# Side-chain recognition at the surface of a HigA antidote protein

The surface covered by the binder was largely helical, a stretch of exposed hydrophobic side chains interspersed with acidic ones. It belonged to a HigA-family addiction module antidote protein from Pantoea, and the binder was a 70-residue miniprotein with two helices joined by a loop.

Target sequence: MAEKLHPHPGLILKCRLRDRHISVLDFGTIIKYCDSTIIEVIEMKRAIPFDLCERLAWYFKDDASFWLKLQINYDLSIVAFETSYPSRHKTDLMTIPLPDRFG

Starting binder sequence: MRRRSSARRREEFRREYEALLERVARRKRALREFARRLRGSPAFRRRIRRVRGELKREADRLFEEYRRLQ

Backbone model:
């Protein structure tokens, strides 16, 4: 069984906003969504809500299922990961597209 | 199953998505308890694969319905 930990949708969103130089506050205004919820998702403190997935798809021109699938893939991967490596730091092990580290 | 009311269809998918997340969380807790006794065993790895397969099939059905209604 592969023990690959898939990225939380919040990590993907964080990278997209950073790459476009958009603050969370400005982004919340643009997509008309509560910025505190966006922050919780970016910090991987909660699952991405269904209605946020739709607004992200609108803004980024993704299929709405893209963000839903990211969340489900993360949850499925964390099931195997947490039961095999219960004390590992999850962020260090996630596979993500690499943004430019110099920003 | 109709394309007539996007607001009602959206709310149905929201509820089904949240329900799926709850089932994933419940299955994770059960696996965590099972792992305390059998971590690393072939039986535990088979159970993880089976549970993940079951949840993935549930998710695939949900996403197929969503796509079909787009």
């Amino acid at each position: 069984m592969a023990e690959k930990l898939h990225p939380h949708p919040g990590l993907i969103l964080k990278c997209r906003l950073r790459d476009r130089h958009i603050s969370v506050l400005d982004f919340g205004t643009i997509i008309k969504y509560c910025d505190s919820t966006i922050i919780e998702v970016i910090e991987m403190k909660r699952a991405i809500p269904f209605d946020l997935c739709e607004r992200l798809a609108w803004y980024f021109k993704d299929d709405a299922s893209f963000w839903l699938k990211l969340q489900i893939n993360y949850d499925l991967s964390i099931v195997a990961f947490e039961t095999s490596y219960p004390s590992r730091h999850k962020t260090d092990l996630m596979t993500i597209p690499l943004p430019d580290r110099f920003g | 199953m109709r394309r007539r009311s996007s607001a009602r269809r959206r709310e149905e998918f929201r509820r089904e998505y949240e329900a799926l997340l709850e089932r994933v969380a419940r299955r994770k807790r059960a696996l965590r308890e099972f792992a305390r006794r059998l971590r690393g065993s072939p039986a535990f790895r088979r159970r993880i694969r089976r549970v993940r397969g079951e949840l993935k099939r549930e998710a695939d059905r949900l996403f197929e319905e969503y796509r079909r209604l787009q």

In the starting model, the binder's first helix ran from the target's F50 and E54, past L68 and I72, to V79 and E82. Its loop met the target's T83, and its second helix returned along A80, L76 and K69. All structures and outcomes described here were computed, not measured. Each mutant was compared with the reference, the best design up to that point.

## F44H

The predicted verdict on F44H was that binding held steady. The binder's F44, early in the second helix, lay against the target's T83, and histidine did the same, while the binder's I48 also reached T83. A smaller, more polar ring apparently served as well beside this partly polar threonine. The starting design remained the reference.

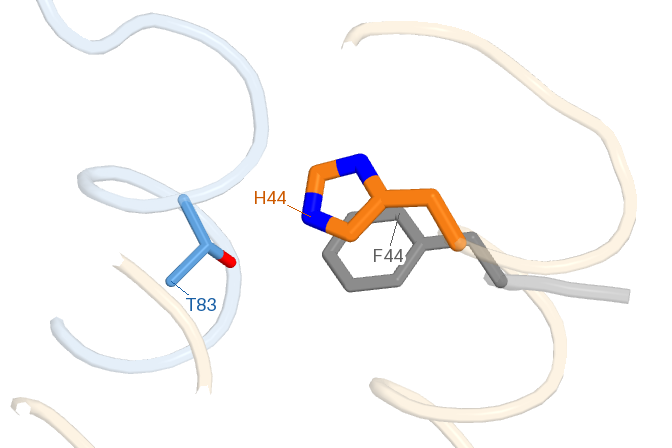
F44H beside the target's T83, with the old side chain in gray, the new one in orange and target residues in blue. The close-ups each come from a single predicted structure, whose polar contacts are dashed; the text counts only contacts that most of the models share.

## K28A

With K28A in place, the target was predicted to be engaged about as well as before. Lysine in the first helix had rested on the target's I78 and V79, whereas alanine reached only V79. The binder's Y17 lost its contacts with the target's I48 and P49 but met I72, and the binder's L21 and I48 added packing. Either these gains offset the losses or lysine had contributed little. The change was not kept.

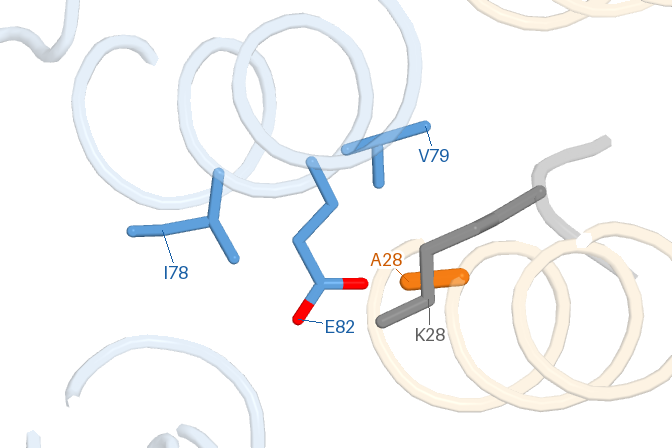
K28A with the target's I78, V79 and E82.

## R32N

The R32N mutant was expected to retain roughly the affinity of the reference. Arginine, late in the first helix, had formed a salt bridge with the target's E82, while the short, neutral asparagine only grazed T83. In this background the ion pair seemed dispensable, perhaps because exposed charges are also well satisfied by water. The reference stayed as it was.

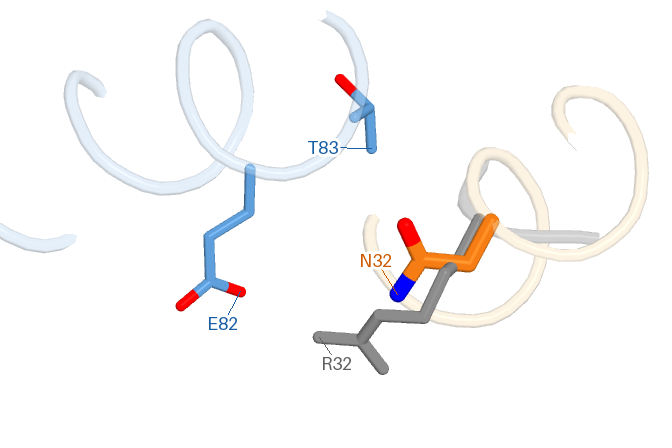
R32N near the target's E82 and T83.

## L20M

Predicted affinity was neither gained nor lost to any clear degree through L20M. Leucine in the middle of the first helix had packed against the target's I72. Methionine hardly reached that residue, and the binder's Y17 slipped off the target's P49. A flexible chain evidently offered no advantage over a branched one, and leucine stayed.

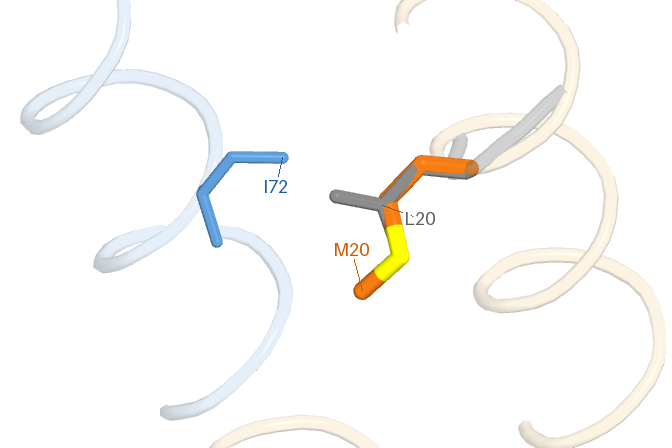
L20M opposite the target's I72.

## L20F

Mutant L20F showed greatly enhanced binding in the prediction. Phenylalanine packed on the target's I72, as leucine had, and farther along the helix the binder's L31 came against T83. The partner at position 20 was the same, so the gain probably lay in the quality of the fit, since a broad, rigid ring can cover an isoleucine more fully than leucine or methionine can. This mutant became the reference.

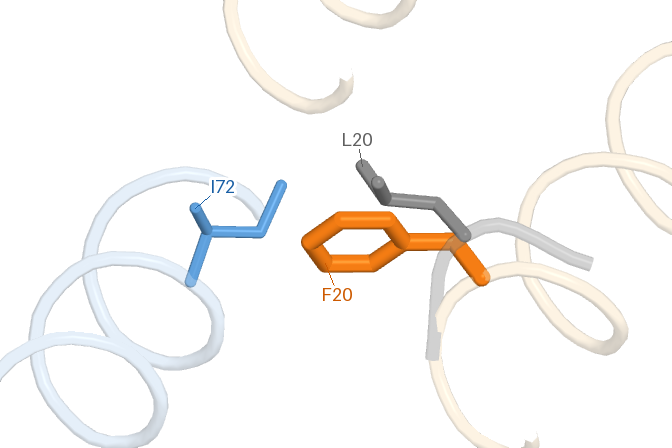
L20F opposite the target's I72.

## F63N

For F63N, the computed verdict was weaker binding. The binder's F63, in the second helix, had spanned the target's L68, K69 and I72, but asparagine retained only K69. A small polar amide was presumably a poor cover for the hydrophobic L68 and I72. The L20F design remained the reference.

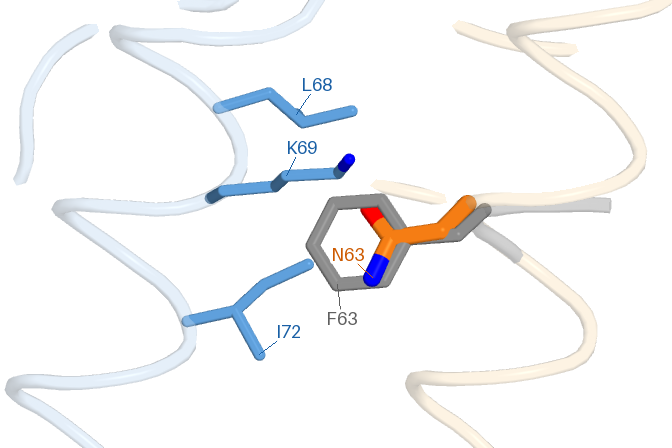
F63N with the target's L68, K69 and I72.

## L21N

Carrying L21N, the binder was predicted to hold the target about as well as the reference did. Leucine in the first helix had touched the target's A47, whereas asparagine lightly brushed L68 and Q71, and the binder shifted its pose. Its F13, V24 and L31 lost packing contacts while its R10, F20 and K28 found new ones. The rearrangement appeared to be an even trade and was not adopted.

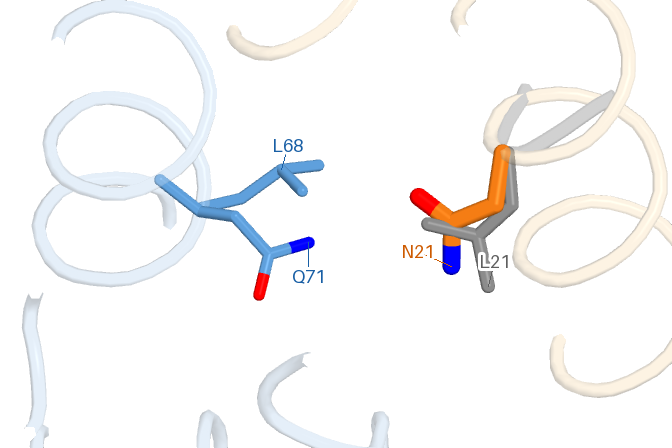
L21N near the target's L68 and Q71, with the old binder laid onto the new pose.

## K28R

The K28R mutant was predicted to gain a great deal of affinity. Arginine preserved lysine's packing on the target's I78 and V79 and added a salt bridge to E82. The binder's R39 also regained a hydrogen bond to the backbone of T83, present in the starting design, although L31 eased away from that threonine.

Alanine and lysine had performed alike here, so the benefit probably came from the guanidinium group, which could reach the carboxylate while the aliphatic stem lay across the hydrophobic pair. The L20F/K28R design became the reference.

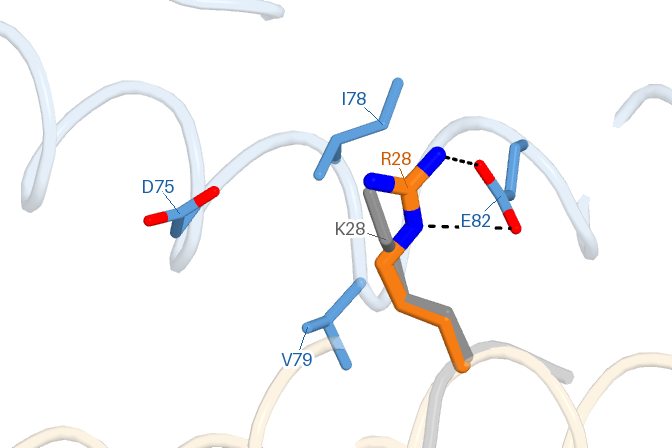
K28R with the target's D75, I78, V79 and E82.

## G40L

As a result of G40L, much of the predicted affinity was lost. Neither glycine nor leucine at this loop position made a stable contact with the target, but the neighboring binder residue, R39, lost its hydrogen bond to the backbone of T83. Glycine can adopt backbone angles that are unfavorable for leucine, and the loop may have needed that freedom to position R39. Glycine was retained.

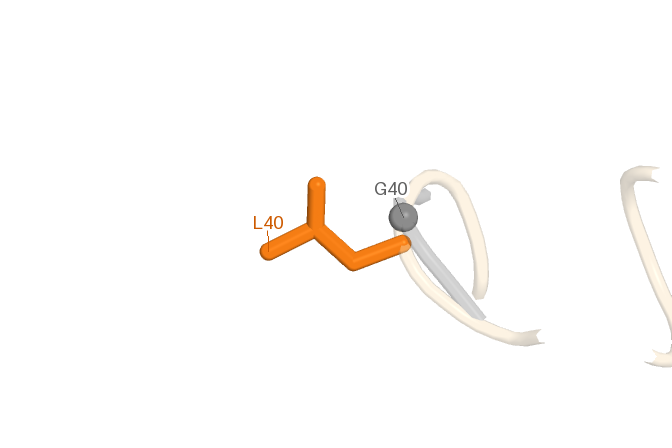
G40L, with no target residue close enough to be drawn.

## R39F

In mutant R39F, modelled binding was sharply diminished. The loop arginine had both packed on the target's P86 and donated a hydrogen bond to the backbone of T83. Phenylalanine kept the proline contact but had no donor to offer. Together with G40L, this suggested that the polar link to the end of the target's helix mattered. The reference was unchanged.

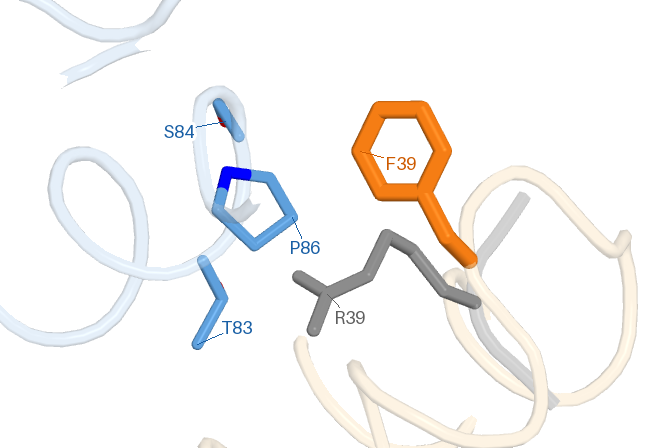
R39F with the target's T83, S84 and P86.

## L31Q

The prediction for L31Q was much poorer binding. Leucine in the first helix had only skimmed the target's V79 and T83, and glutamine did likewise. The losses lay nearby, where the binder's A35 left T83 and its I48 left A80. Leucine may have supported the packing of the binder's helices over this area, a role that its slight direct contacts would not reveal. The change was discarded.

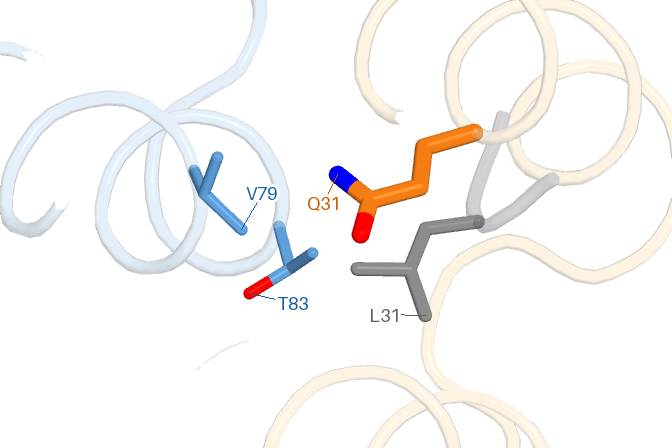
L31Q near the target's V79 and T83.

## F13L

With F13L in place, the modelled binder engaged the target far less well than the reference. Phenylalanine, early in the first helix, had bridged the target's F50 and L68, while leucine reached F50 alone. The binder's Y17 also lost P49, and its Y66 lost a hydrogen bond to E54. The ring probably filled a space on which the neighboring contacts depended, and it was kept.

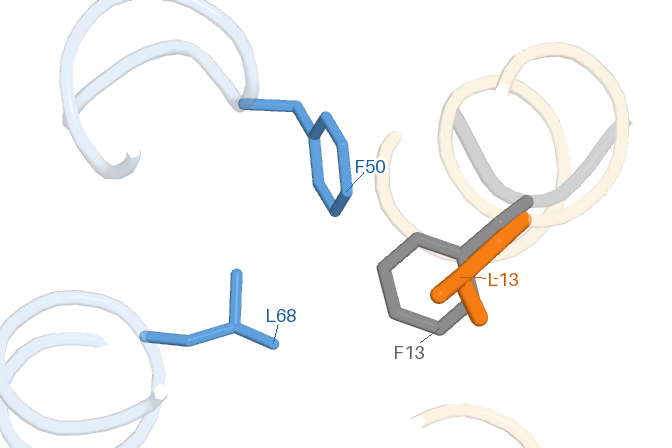
F13L with the target's F50 and L68.

## R32I

The R32I mutant was expected to lose substantial affinity. Isoleucine gave up the salt bridge to the target's E82 and touched M94 instead. The binder's R39 lost its hydrogen bond to T83, and its A35 and L21 came away from T83 and A47, respectively.

Asparagine had removed the same salt bridge at no clear cost, though before L20F and K28R were present. The bridge may have mattered more in the new setting, or the β-branched, hydrophobic isoleucine may have disturbed the approach to the loop. These mutants could not distinguish the two explanations, and R32 stayed.

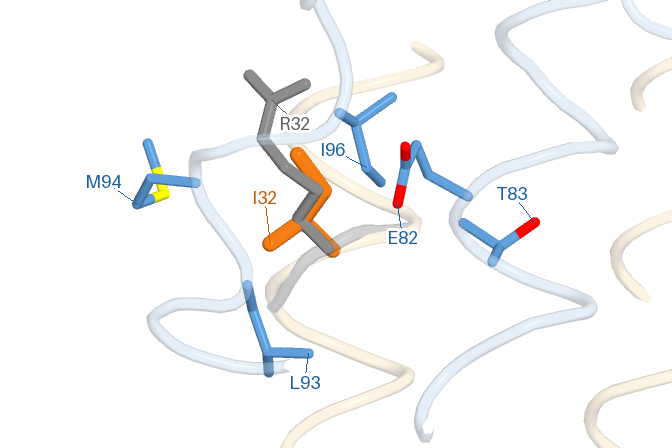
R32I with the target's E82, T83, L93, M94 and I96.

## Y17L

Y17L brought a large loss of computed affinity. Tyrosine in the first helix had packed on the target's P49, F50 and L68 and formed a hydrogen bond to the backbone of I48. Leucine kept F50 and L68 but lost the others, and the binder's L21 parted from A47. The site seemed to reward both the reach of the ring and its hydroxyl, although this change did not separate the two. Tyrosine was retained.

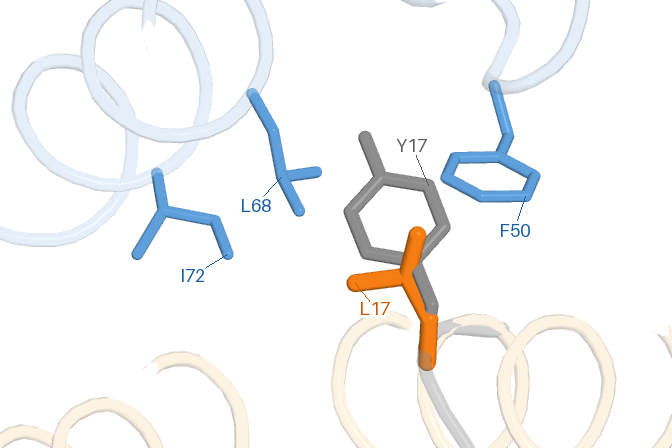
Y17L with the target's F50, L68 and I72, the old binder laid onto the new pose.

## L55I

Mutant L55I essentially preserved predicted binding. In the reference, this second-helix leucine made only glancing contact with the target's L76 and V79. Isoleucine settled more firmly on L76, and V79 gained the binder's R52 as a partner while losing R28. The two isomers appeared interchangeable here, and the reference stood.

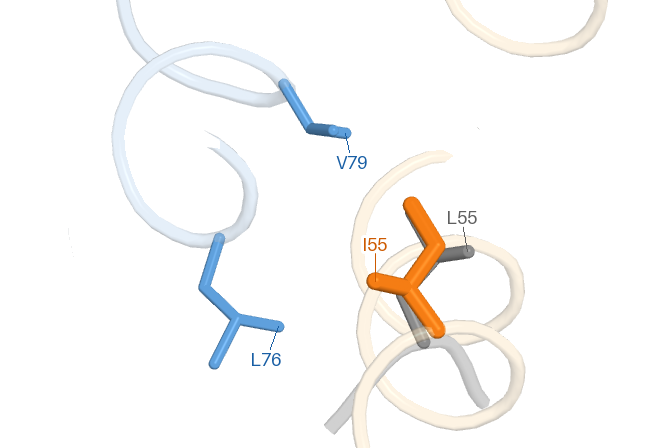
L55I near the target's L76 and V79.

## F20M

The computed verdict on F20M was that binding worsened greatly. Methionine again scarcely met the target's I72, on which phenylalanine had rested, and the binder's Y17 and L21 lost P49 and A47, respectively. Methionine had earlier matched leucine, but now it was being compared with the aromatic ring. Both results fitted the idea that hydrophobicity alone was not enough for the best fit over I72. F20 remained.

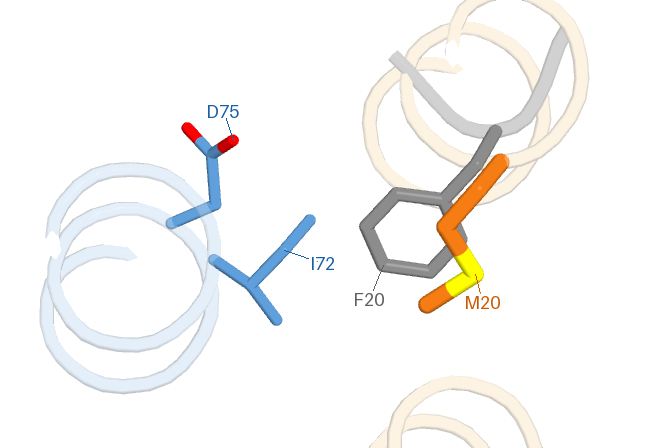
F20M with the target's I72 and D75.

## F63L

With F63L in place, the target was predicted to be engaged better than by the reference. Leucine kept the contacts with the target's K69 and I72 and gave up L68, while the binder's Y66 gained packing against E54. Unlike asparagine, leucine still offered I72 a nonpolar partner, and its smaller bulk may have let the second helix settle. The contacts alone did not fully explain the gain. The change was carried forward.

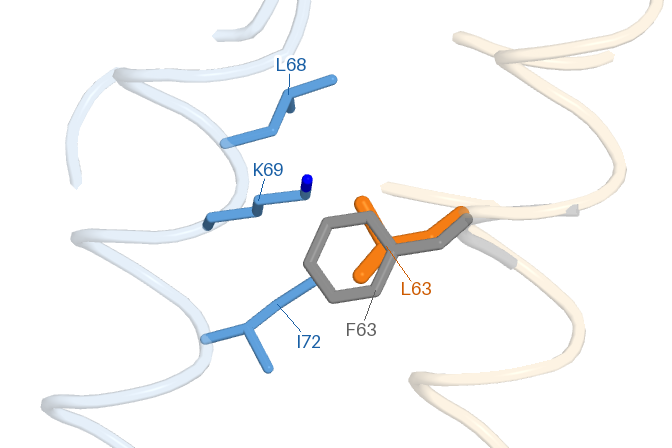
F63L with the target's L68, K69 and I72.

## The assembled complex

The best design overall was L20F/K28R/F63L. It was predicted to bind far better than the starting design, and its interface was modelled with confidence.

Final binder sequence: MRRRSSARRREEFRREYEAFLERVARRRRALREFARRLRGSPAFRRRIRRVRGELKREADRLLEEYRRLQ

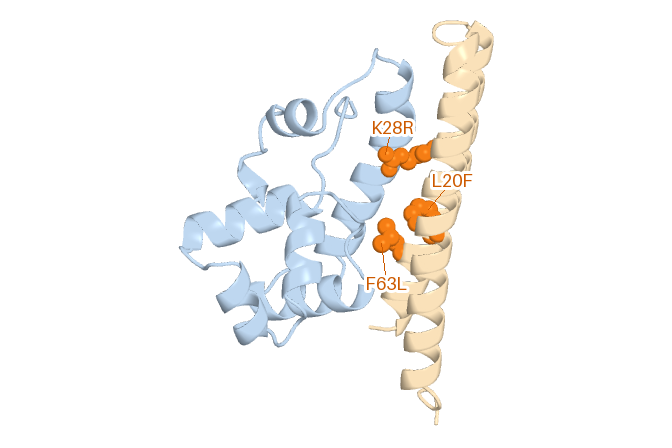
The whole final complex, with the target in pale blue, the binder in pale orange and the side chains that differ from the start as orange spheres.

## What this surface asked of a binder

The predictions favored aromatic residues along the binder's first helix: F13 over the target's F50 and L68, Y17 reaching P49 and the backbone of I48, and phenylalanine at position 20. The last was first modelled against I72, although it was not among the clear contacts of the final complex. On the second helix, position 63 did best with a medium-sized hydrophobic side chain facing K69 and I72.

Toward the other end of the site, the models favored arginine at binder position 28, lying across the target's I78 and V79 to pair with E82, and the retention of R32 beside it. They also favored R39 as a donor to the backbone of T83, with G40 and L31 in apparent supporting roles. Binder positions 21, 44 and 55 tolerated the single alternatives tried.

The changes to avoid, by these predictions, were aliphatic or methionine replacements for the first-helix rings, polar amides at positions 31 and 63, and the hydrophobic substitutions tried at 32, 39 and 40, each of which cost the loop its hydrogen bond to the target's T83.